# Reshaping a minibinder against an integrase core domain

The surface this minibinder covered was a helix and the loop leading into it, where hydrophobic side chains sat among acidic ones, with outlying patches on another helix and the C-terminal tail. It belonged to an integrase core domain-containing protein from Bacteroidota.

Target sequence: MWSIDFMNDVLTNQRKFRTLNVIDDFNREAIAIEAAHSMPAVRVTRILEQVICEQGKPKCIRVDNGPEFISNEFSTWCKNNHIEIRYTQPRRPMQNGYIERFNRSFRESVLDAYLFDDITQVQLIAEEWVNDYNSKRPHEALEGKTPLEYSAKWSLSMQSTPAAATVC

Starting binder, 71 residues: SEEEREAMKAEIRAMLAPLAAELARLQAERARVVEETGDKDSPPAMAVKAKINFYKQEMLPLIHRLLPLKQ

Backbone model:
């Protein structure tokens, strides 16, 4: 299951931009951070198509009820790709707690640490941060392991069960 | 001094401009090659991706020198 959310900021010239942040809720891996000046639903689905091509398809995606995520474009795209949408529920505030902590880390380490001149700078620094996050930064919730190390531990633990499921 | 710092930033921006232009051109080339071959992992698409990665790695140290760290 992936969790997806937006963040907002401005460039040095005050022009606005957004990031689309995608994480895997199971292993807490950062799947993607994509920056753009605007994120209409069609751009969101195009980004997700590219991400799935590189990373594999989730069974479900958790989102808030923002306009992009309740749009016909997003819902139809998810249906056509056999992806279940799970909307964050107001009575379950901890449902999206990890993506909130992820977004806070990204803001503190990247968005609030630098003033960017353009989207290319944002994207390159974000990509560098994502690689570092996944491979070099241990997490207390992952027993002091990186997301990749934690996923390997789980895979080894599951090897005592028959047959791996095919994912697509 | 502030004048020396701003001169250094201007030099770094001048170094970044051609690299960013080449990166943009290569990204458009990769999109075209992937569409033509139908395969993001085709040898031509991977060759363009390697060039893209080279330019990203050249740009990152310059970006780090340019961008101020907030306190």
């Amino acid at each position: 299951m992936w969790s997806i959310d937006f963040m907002n900021d401005v460039l040095t010239n005050q022009r606005k931009f957004r990031t689309l942040n995608v994480i895997d809720d199971f292993n807490r891996e950062a799947i993607a951070i994509e920056a753009a000046h605007s994120m209409p639903a069609v751009r969101v689905t195009r980004i997700l198509e590219q991400v799935i091509c590189e990373q594999g398809k989730p069974k479900c995606i958790r989102v808030d009820n923002g306009p992009e995520f309740i749009s016909n474009e997003f819902s139809t795209w998810c249906k056509n790709n056999h992806i279940e949408i799970r909307y964050t529920q107001p009575r379950r505030p901890m449902q999206n707690g990890y993506i909130e902590r992820f977004n806070r880390s990204f803001r503190e380490s990247v968005l609030d640490a630098y003033l960017f001149d353009d989207i290319t700078q944002v994207q390159l620094i974000a990509e560098e941060w994502v690689n570092d996050y996944n491979s070099k930064r241990p997490h207390e919730a992952l027993e002091g392991k990186t997301p990749l190390e934690y996923s390997a531990k789980w895979s080894l633990s599951m090897q005592s069960t028959p047959a791996a499921a095919t994912v697509c | 001094s502030e004048e020396e710092r701003e001169a250094m930033k201007a030099e770094i921006r001048a170094m970044l401009a051609p690299l960013a232009a080449e990166l943009a051109r290569l990204q458009a080339e990769r999109a075209r090659v992937v569409e033509e071959t139908g395969d993001k992992d085709s040898p031509p698409a991977m060759a363009v991706k390697a060039k893209i990665n080279f330019y990203k790695q050249e740009m990152l140290p310059l970006i780090h020198r340019l961008l101020p760290l907030k306190q």

The structures and binding outcomes here were all computed, with no measured affinities behind them. Each mutant was built from and compared with the reference, the best design so far. Mutations were always in the binder, and the partners they touched were the target's.

1. The first mutant had arginine in place of Lys40, which lay against target Cys53 and Glu54, and isoleucine in place of Met59, which touched Leu124. The pair likely disfavored complex formation strongly. Arg40 hydrogen-bonded to the Cys53 backbone but left Glu54, Ile59 stayed on Leu124, and binder Lys70 lost Asp112. Even conservative swaps seemed able to disturb the fit.

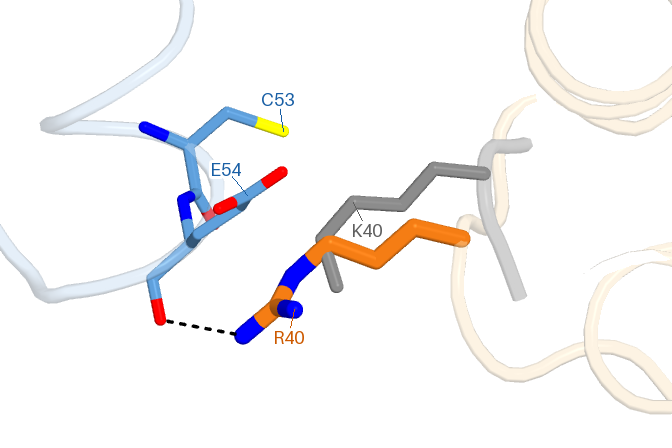
Arginine in place of Lys40 near target Cys53 and Glu54, with the old side chain gray, the new one orange and target residues blue. In every panel, a dashed line is a polar contact in that particular model; the text follows the consensus of the predictions, so the two can differ.

2. Tyrosine went in place of Leu60, which rested on Leu124 and Glu128, and glutamate in place of Leu69, which rested on Tyr114. Predicted binding was weaker than the reference's. Tyr60 kept only Leu124, and Glu69 merely grazed Ala113. Losing hydrophobic cover at either site could explain the decline.

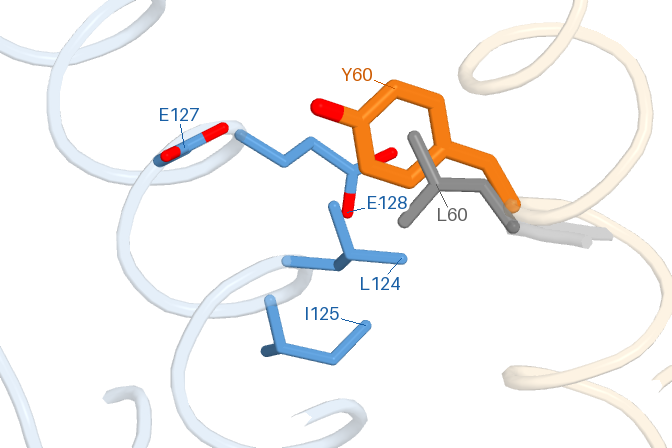
Tyrosine in place of Leu60, with target Leu124, Ile125, Glu127 and Glu128.

3. With arginine in place of Lys49, which brushed target Glu54, and histidine in place of Leu66, which brushed Asp117 and Gln121, binding probably deteriorated. Arg49 found no stable partner, but His66 hydrogen-bonded to Asp117. Binder Pro68 gained a backbone hydrogen bond to Leu115, and Lys70 formed salt bridges to target Asp9 and Asp112. These gains left the result unexplained.

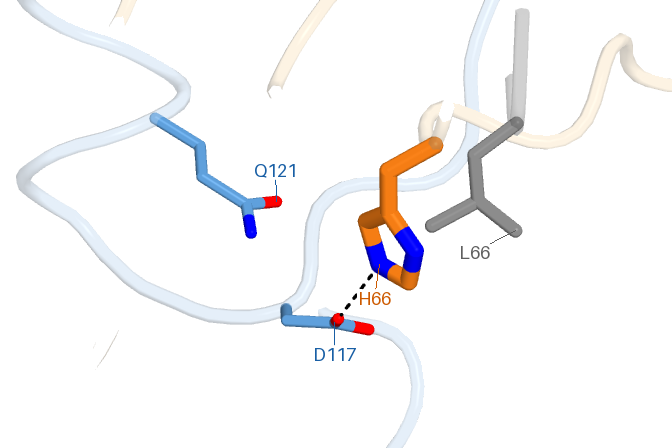
Histidine in place of Leu66, with target Asp117 and Gln121.

4. Next came leucine in place of Lys56, which touched Leu124 and paired with Glu127, and alanine in place of Lys70, which lay along Asp112, Ala113 and Leu115 and bonded to Ala113 backbone to backbone. These mutations would probably compromise binding severely. The binder could not be placed reliably. Removing two positive charges from beside an acidic surface was a plausible cause.

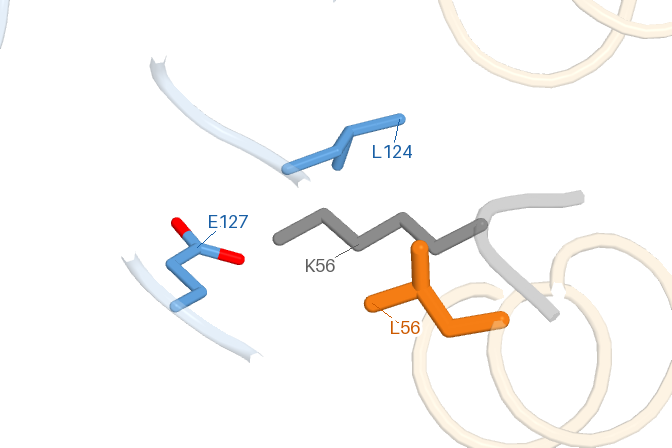
Leucine in place of Lys56, overlaid on the reference pose, with target Leu124 and Glu127.

5. This mutant carried asparagine in place of Leu66, at the fringe by Asp117 and Gln121, and methionine in place of Leu67, which nestled against Tyr114, Phe116 and Ile125. It likely made complex formation much less favorable. No trustworthy pose emerged, though trading two leucines for a polar and a more flexible residue may have loosened the end of the binder's second helix.

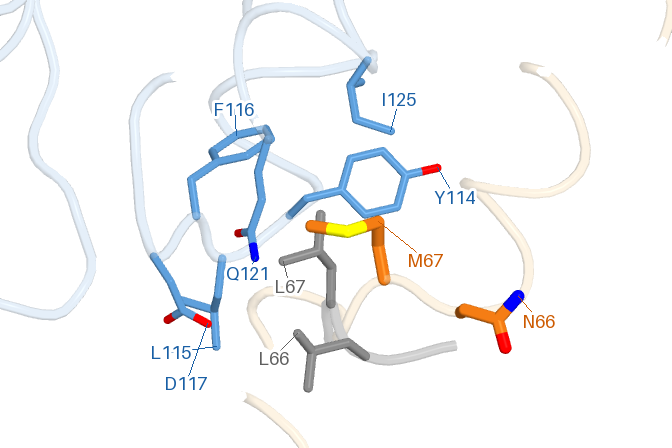
Asparagine in place of Leu66 and methionine in place of Leu67, with target Tyr114, Phe116, Asp117 and Ile125.

6. Histidine went in place of Leu67, in that same hydrophobic patch, and proline in place of Leu69, on Tyr114. Predicted binding was stronger, and this mutant became the reference. His67 settled against Leu115 and Asp117, hydrogen-bonding to the latter. Pro69 kept Tyr114, which binder His64 now also reached, while Lys70 lost Asp112. The new bond and a stiffer loop may both have helped.

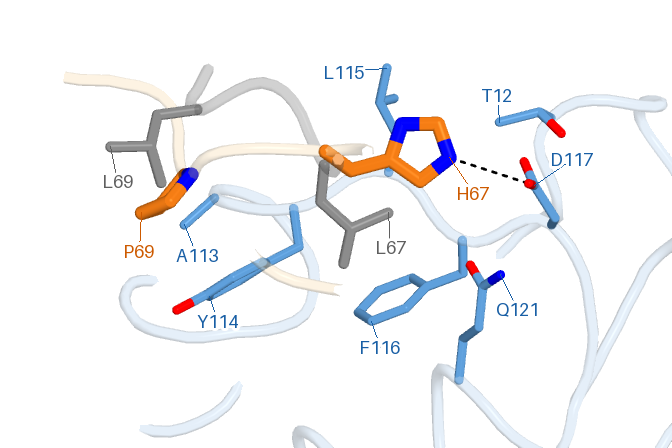
Histidine in place of Leu67 and proline in place of Leu69, with target Tyr114, Leu115 and Asp117.

7. With tyrosine in place of Lys49, loosely beside target Glu54, and phenylalanine in place of His67, the partner of Leu115 and Asp117, binding probably deteriorated sharply. Tyr49 made no lasting contact. Phe67 kept both neighbors but lost the hydrogen bond, suggesting that a ring beside this carboxylate needed a donor.

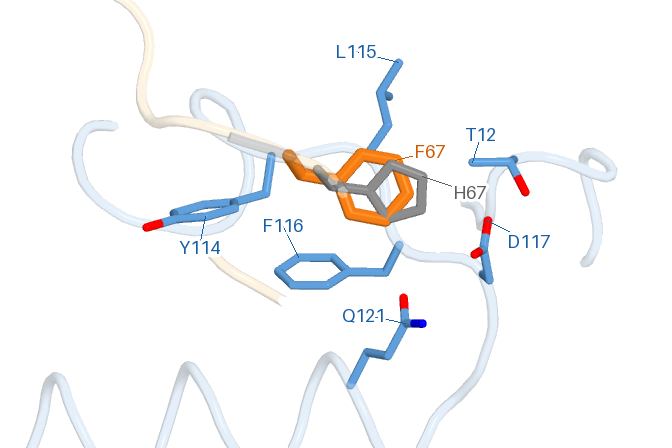
Phenylalanine in place of His67, with target Leu115 and Asp117.

8. The mutations were proline in place of Val34, on Cys168; glycine in place of Leu60, on Leu124 and Glu128; and isoleucine in place of Lys70, on Ala113. Together they would probably do binding great harm. The complex had no dependable model. Proline and glycine both tend to destabilize helices, so the fold itself may have suffered.

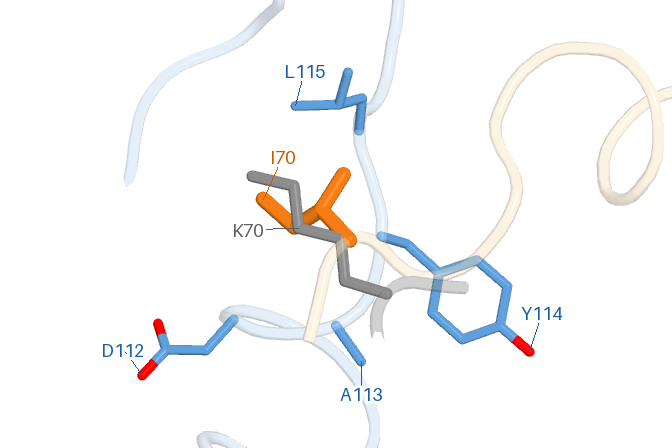
Isoleucine in place of Lys70, overlaid on the reference pose, with target Asp112, Ala113, Tyr114 and Leu115.

9. Tyrosine in place of Arg13, which formed a salt bridge with Asp117, came with glutamine in place of Met46, which had no regular partner. The pair likely weighed heavily against complex formation. Tyr13 touched and hydrogen-bonded to Asp117, and Gln46 stayed unengaged. Binder Lys40 gained a salt bridge to target Glu54, while Leu23 left Leu124. A neutral hydrogen bond was apparently a poor substitute for arginine's charge.

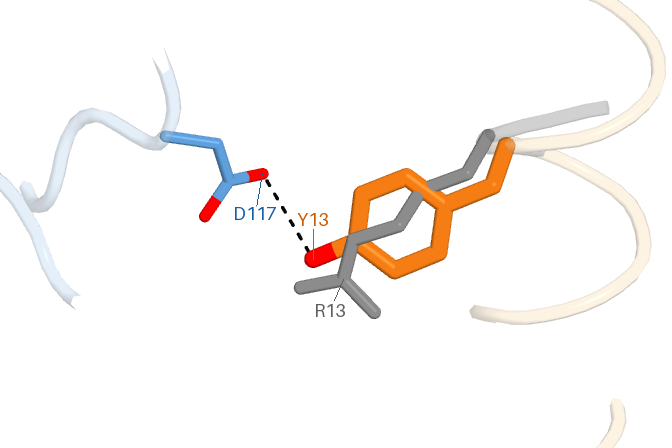
Tyrosine in place of Arg13, with target Asp117.

10. Serine went in place of Arg13, Asp117's charged partner, and glutamine in place of Leu66, near Asp117 and Gln121. Predicted binding was far weaker than the reference's. Ser13 no longer reached the target, and binder Lys70 lost its packing on Ala113. New hydrogen bonds, from Gln66 to Gln121 and from His67 to the Leu115 backbone, apparently could not compensate.

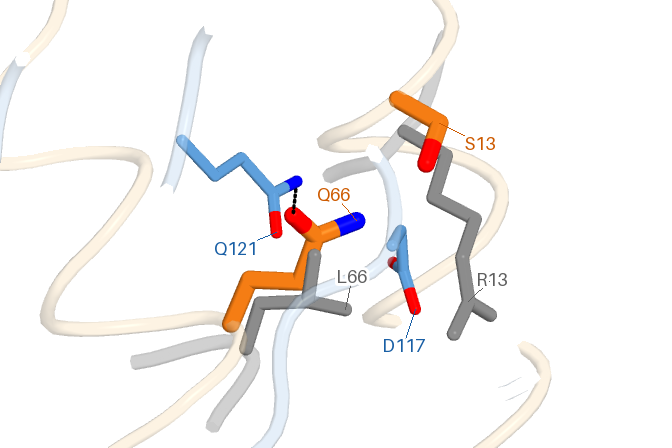
Serine in place of Arg13 and glutamine in place of Leu66, with target Asp117 and Gln121.

11. With proline in place of Ala31, which skimmed Cys168, and arginine in place of Pro68, which skimmed Ala113, binding probably worsened. Pro31 lost touch, and Arg68 only brushed Ala113 and Tyr114. His67 gained contacts along the target loop, but His64 left Tyr114, Leu23 left Leu124, and Arg30 lost its salt bridge to target Glu54. Proline may have distorted the binder's first helix.

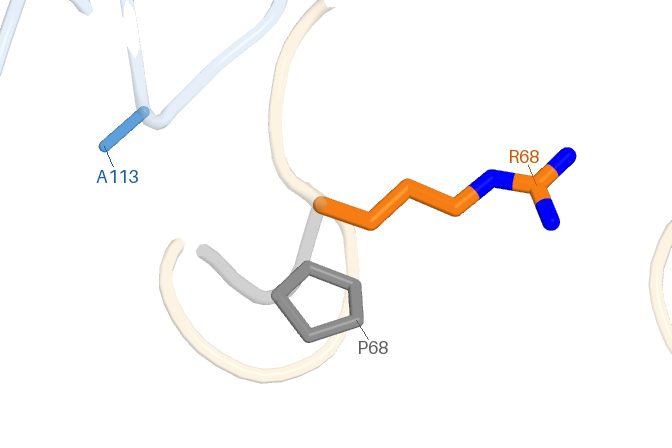
Arginine in place of Pro68, with target Ala113.

12. This mutant had glutamine in place of Arg30, paired with target Glu54; alanine in place of Val34, on Cys168; and glutamate in place of His64, which touched Tyr114 and Ile125 and hydrogen-bonded to Glu128. These would probably compromise binding badly. Gln30 and Ala34 disengaged, and Glu64 only grazed Tyr114 and Ile125, perhaps repelled by Glu128. Binder Leu60 reached Ile125, but Leu23 and Lys70 lost packing.

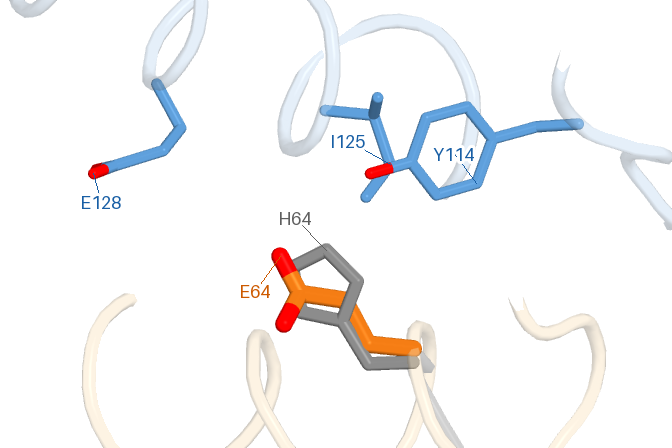
Glutamate in place of His64, with target Tyr114, Ile125 and Glu128.

13. Proline went in place of Arg30 and leucine in place of Lys40, both beside target Glu54, with leucine in place of Pro69, on Tyr114. The set likely disfavored complex formation markedly. Pro30 had no partner, Leu40 moved to Thr166, and Leu69 only brushed Ala113, although Leu60 gained Ile125. Abandoning Glu54, losing Tyr114 packing or bending the helix could each have contributed.

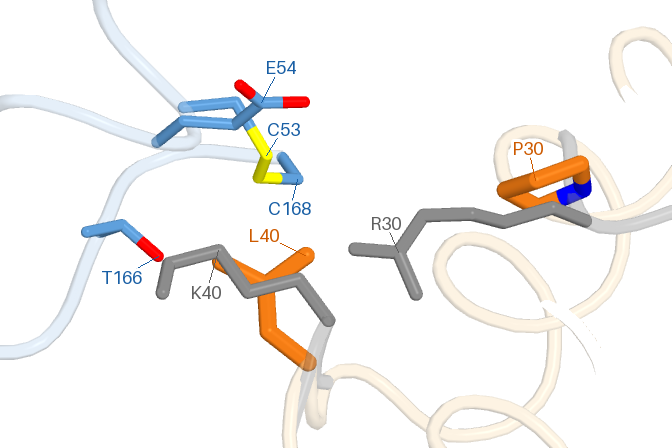
Proline in place of Arg30 and leucine in place of Lys40, with target Cys53, Glu54 and Thr166.

14. Aspartate in place of Arg30, the partner of target Glu54, joined lysine in place of His67, on Leu115 and Asp117, and tyrosine in place of Pro69, on Tyr114. Predicted binding was much weaker, and the binder shifted. Asp30 made no contact, Lys67 turned to Tyr114, Tyr69 hardly met Leu115, and Lys70 lost its backbone bond to Ala113. Both ends of the interface seemed to have lost anchors.

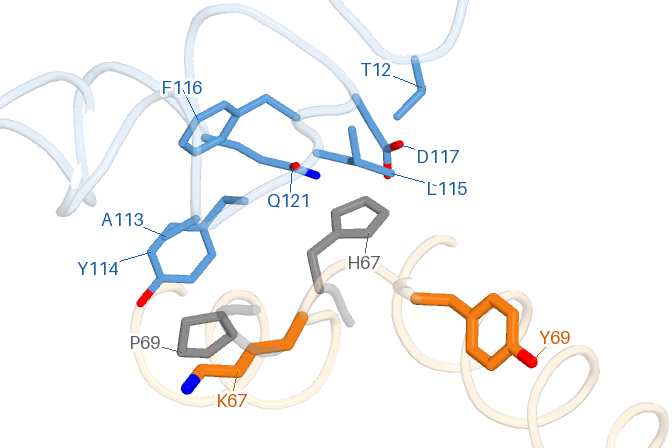
Lysine in place of His67 and tyrosine in place of Pro69, with target Tyr114, Leu115 and Asp117.

15. With aspartate in place of Arg13, paired with Asp117, phenylalanine in place of Leu16, just touching Gln121, and lysine in place of Leu60, on Leu124 and Glu128, binding probably fell steeply. The binder's position was unresolved. Like charges facing at Asp117, or a charge against Leu124, were plausible causes.

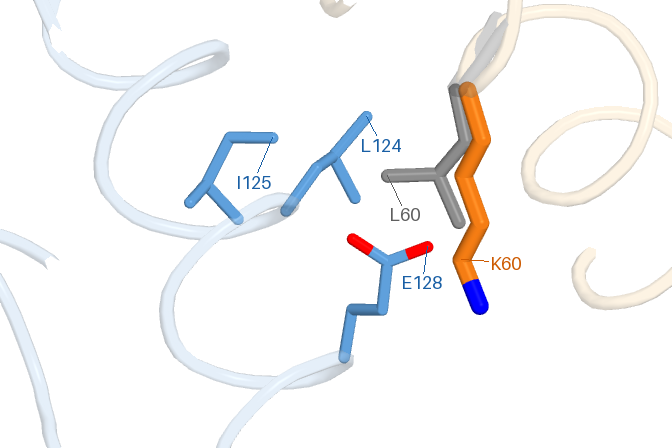
Lysine in place of Leu60, overlaid on the reference pose, with target Leu124, Ile125 and Glu128.

16. Isoleucine went in place of Leu23, on Leu124, leucine in place of Val34, on Cys168, and asparagine in place of Lys70, on Ala113. These would probably impair binding greatly. No convincing arrangement was found, so there were no contacts to explain why such mild changes cost so much.

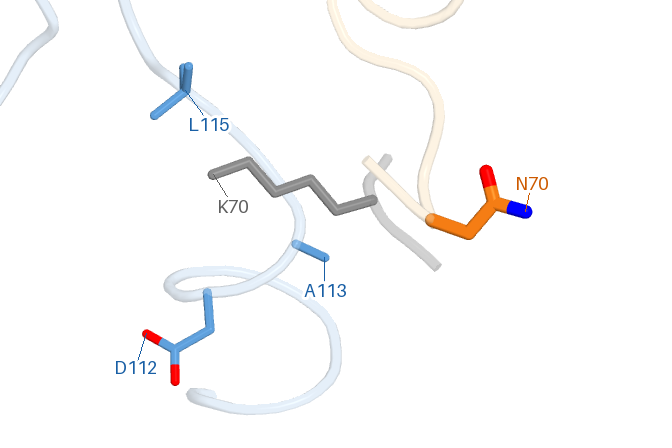
Asparagine in place of Lys70, with target Asp112, Ala113 and Leu115.

17. Glutamine in place of Arg13, Asp117's salt-bridge partner, and glutamate in place of Leu66, near Asp117 and Gln121, likely hindered complex formation severely. The pose was uncertain, but removing a positive charge and adding a negative one beside Asp117 would be expected to repel it.

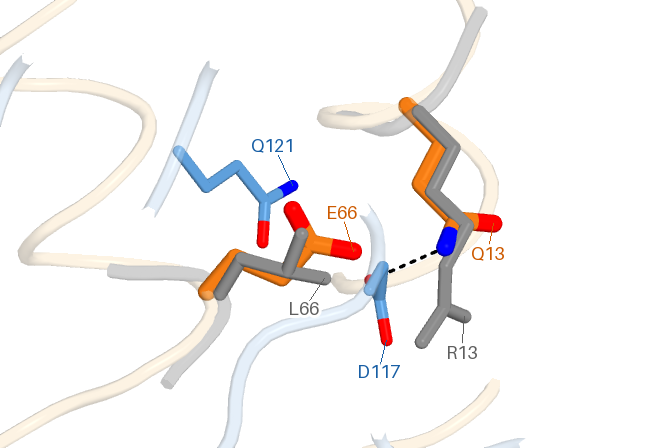
Glutamine in place of Arg13 and glutamate in place of Leu66, with target Asp117 and Gln121.

18. Isoleucine went in place of Val34, on Cys168, with lysine in place of Glu35 and valine in place of Pro61, neither of which steadily touched the target. Predicted binding was stronger, making this the reference. Ile34 kept Cys168, Lys35 and Val61 stayed unengaged, and binder Leu60 gained Ile125. That contact had also appeared in mutants with poor predictions, so it was an incomplete explanation. A more regular helix without proline, or a more positive charge, may have helped.

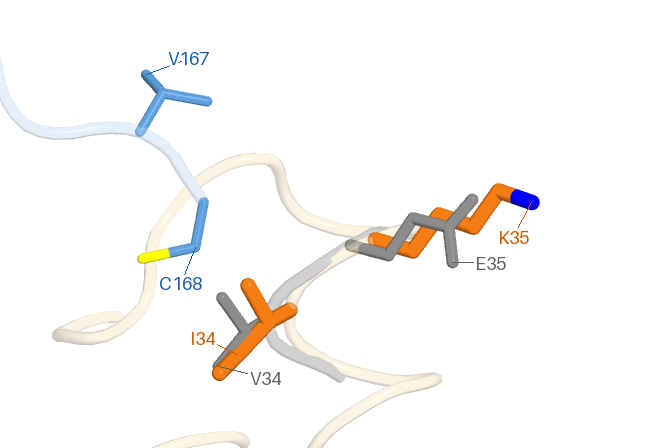
Isoleucine in place of Val34 and lysine in place of Glu35, with target Val167 and Cys168.

Mutant 18 was the best design overall, carrying Ile34, Lys35, Val61, His67 and Pro69. It had a confidently modelled interface and was predicted to bind far better than the start.

Final binder: SEEEREAMKAEIRAMLAPLAAELARLQAERARVIKETGDKDSPPAMAVKAKINFYKQEMLVLIHRLHPPKQ

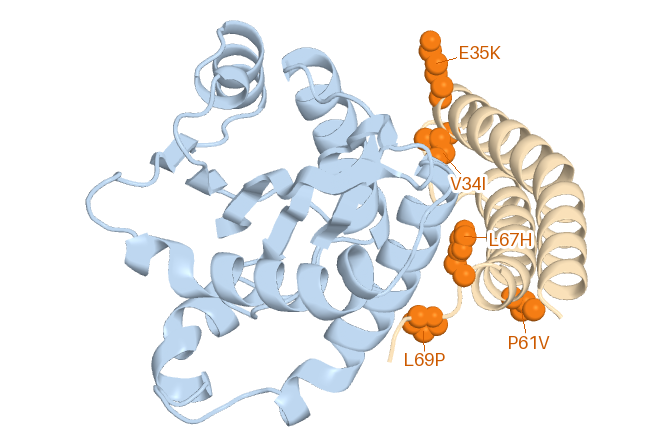
The final complex, with the target pale blue, the binder pale orange and side chains that differ from the start as orange spheres.

Because mutations always came in groups, the preference at any one position remained an inference. The predictions favored a hydrophobic center, with binder Met59, Leu60 and Ile63 covering target Leu124 and Ile125, and Ile34 on Cys168 farther out. Around it, they favored positive side chains facing the target's acids: Arg13 at Asp117, Arg30 and Lys40 at Glu54, and Lys56 at Glu127. Histidines at binder positions 64 and 67 combined packing with hydrogen bonds to Glu128 and Asp117, while Pro69 rested on Tyr114 and Lys70 held the Ala113 backbone.

The predictions went against mutants that replaced Arg13, Arg30, Leu60, Leu66 or Lys70, put acidic residues opposite the target's acids, or introduced proline or glycine into the helices. On this surface, they favored keeping the salt bridges and central packing over trading them for new hydrogen bonds at the rim.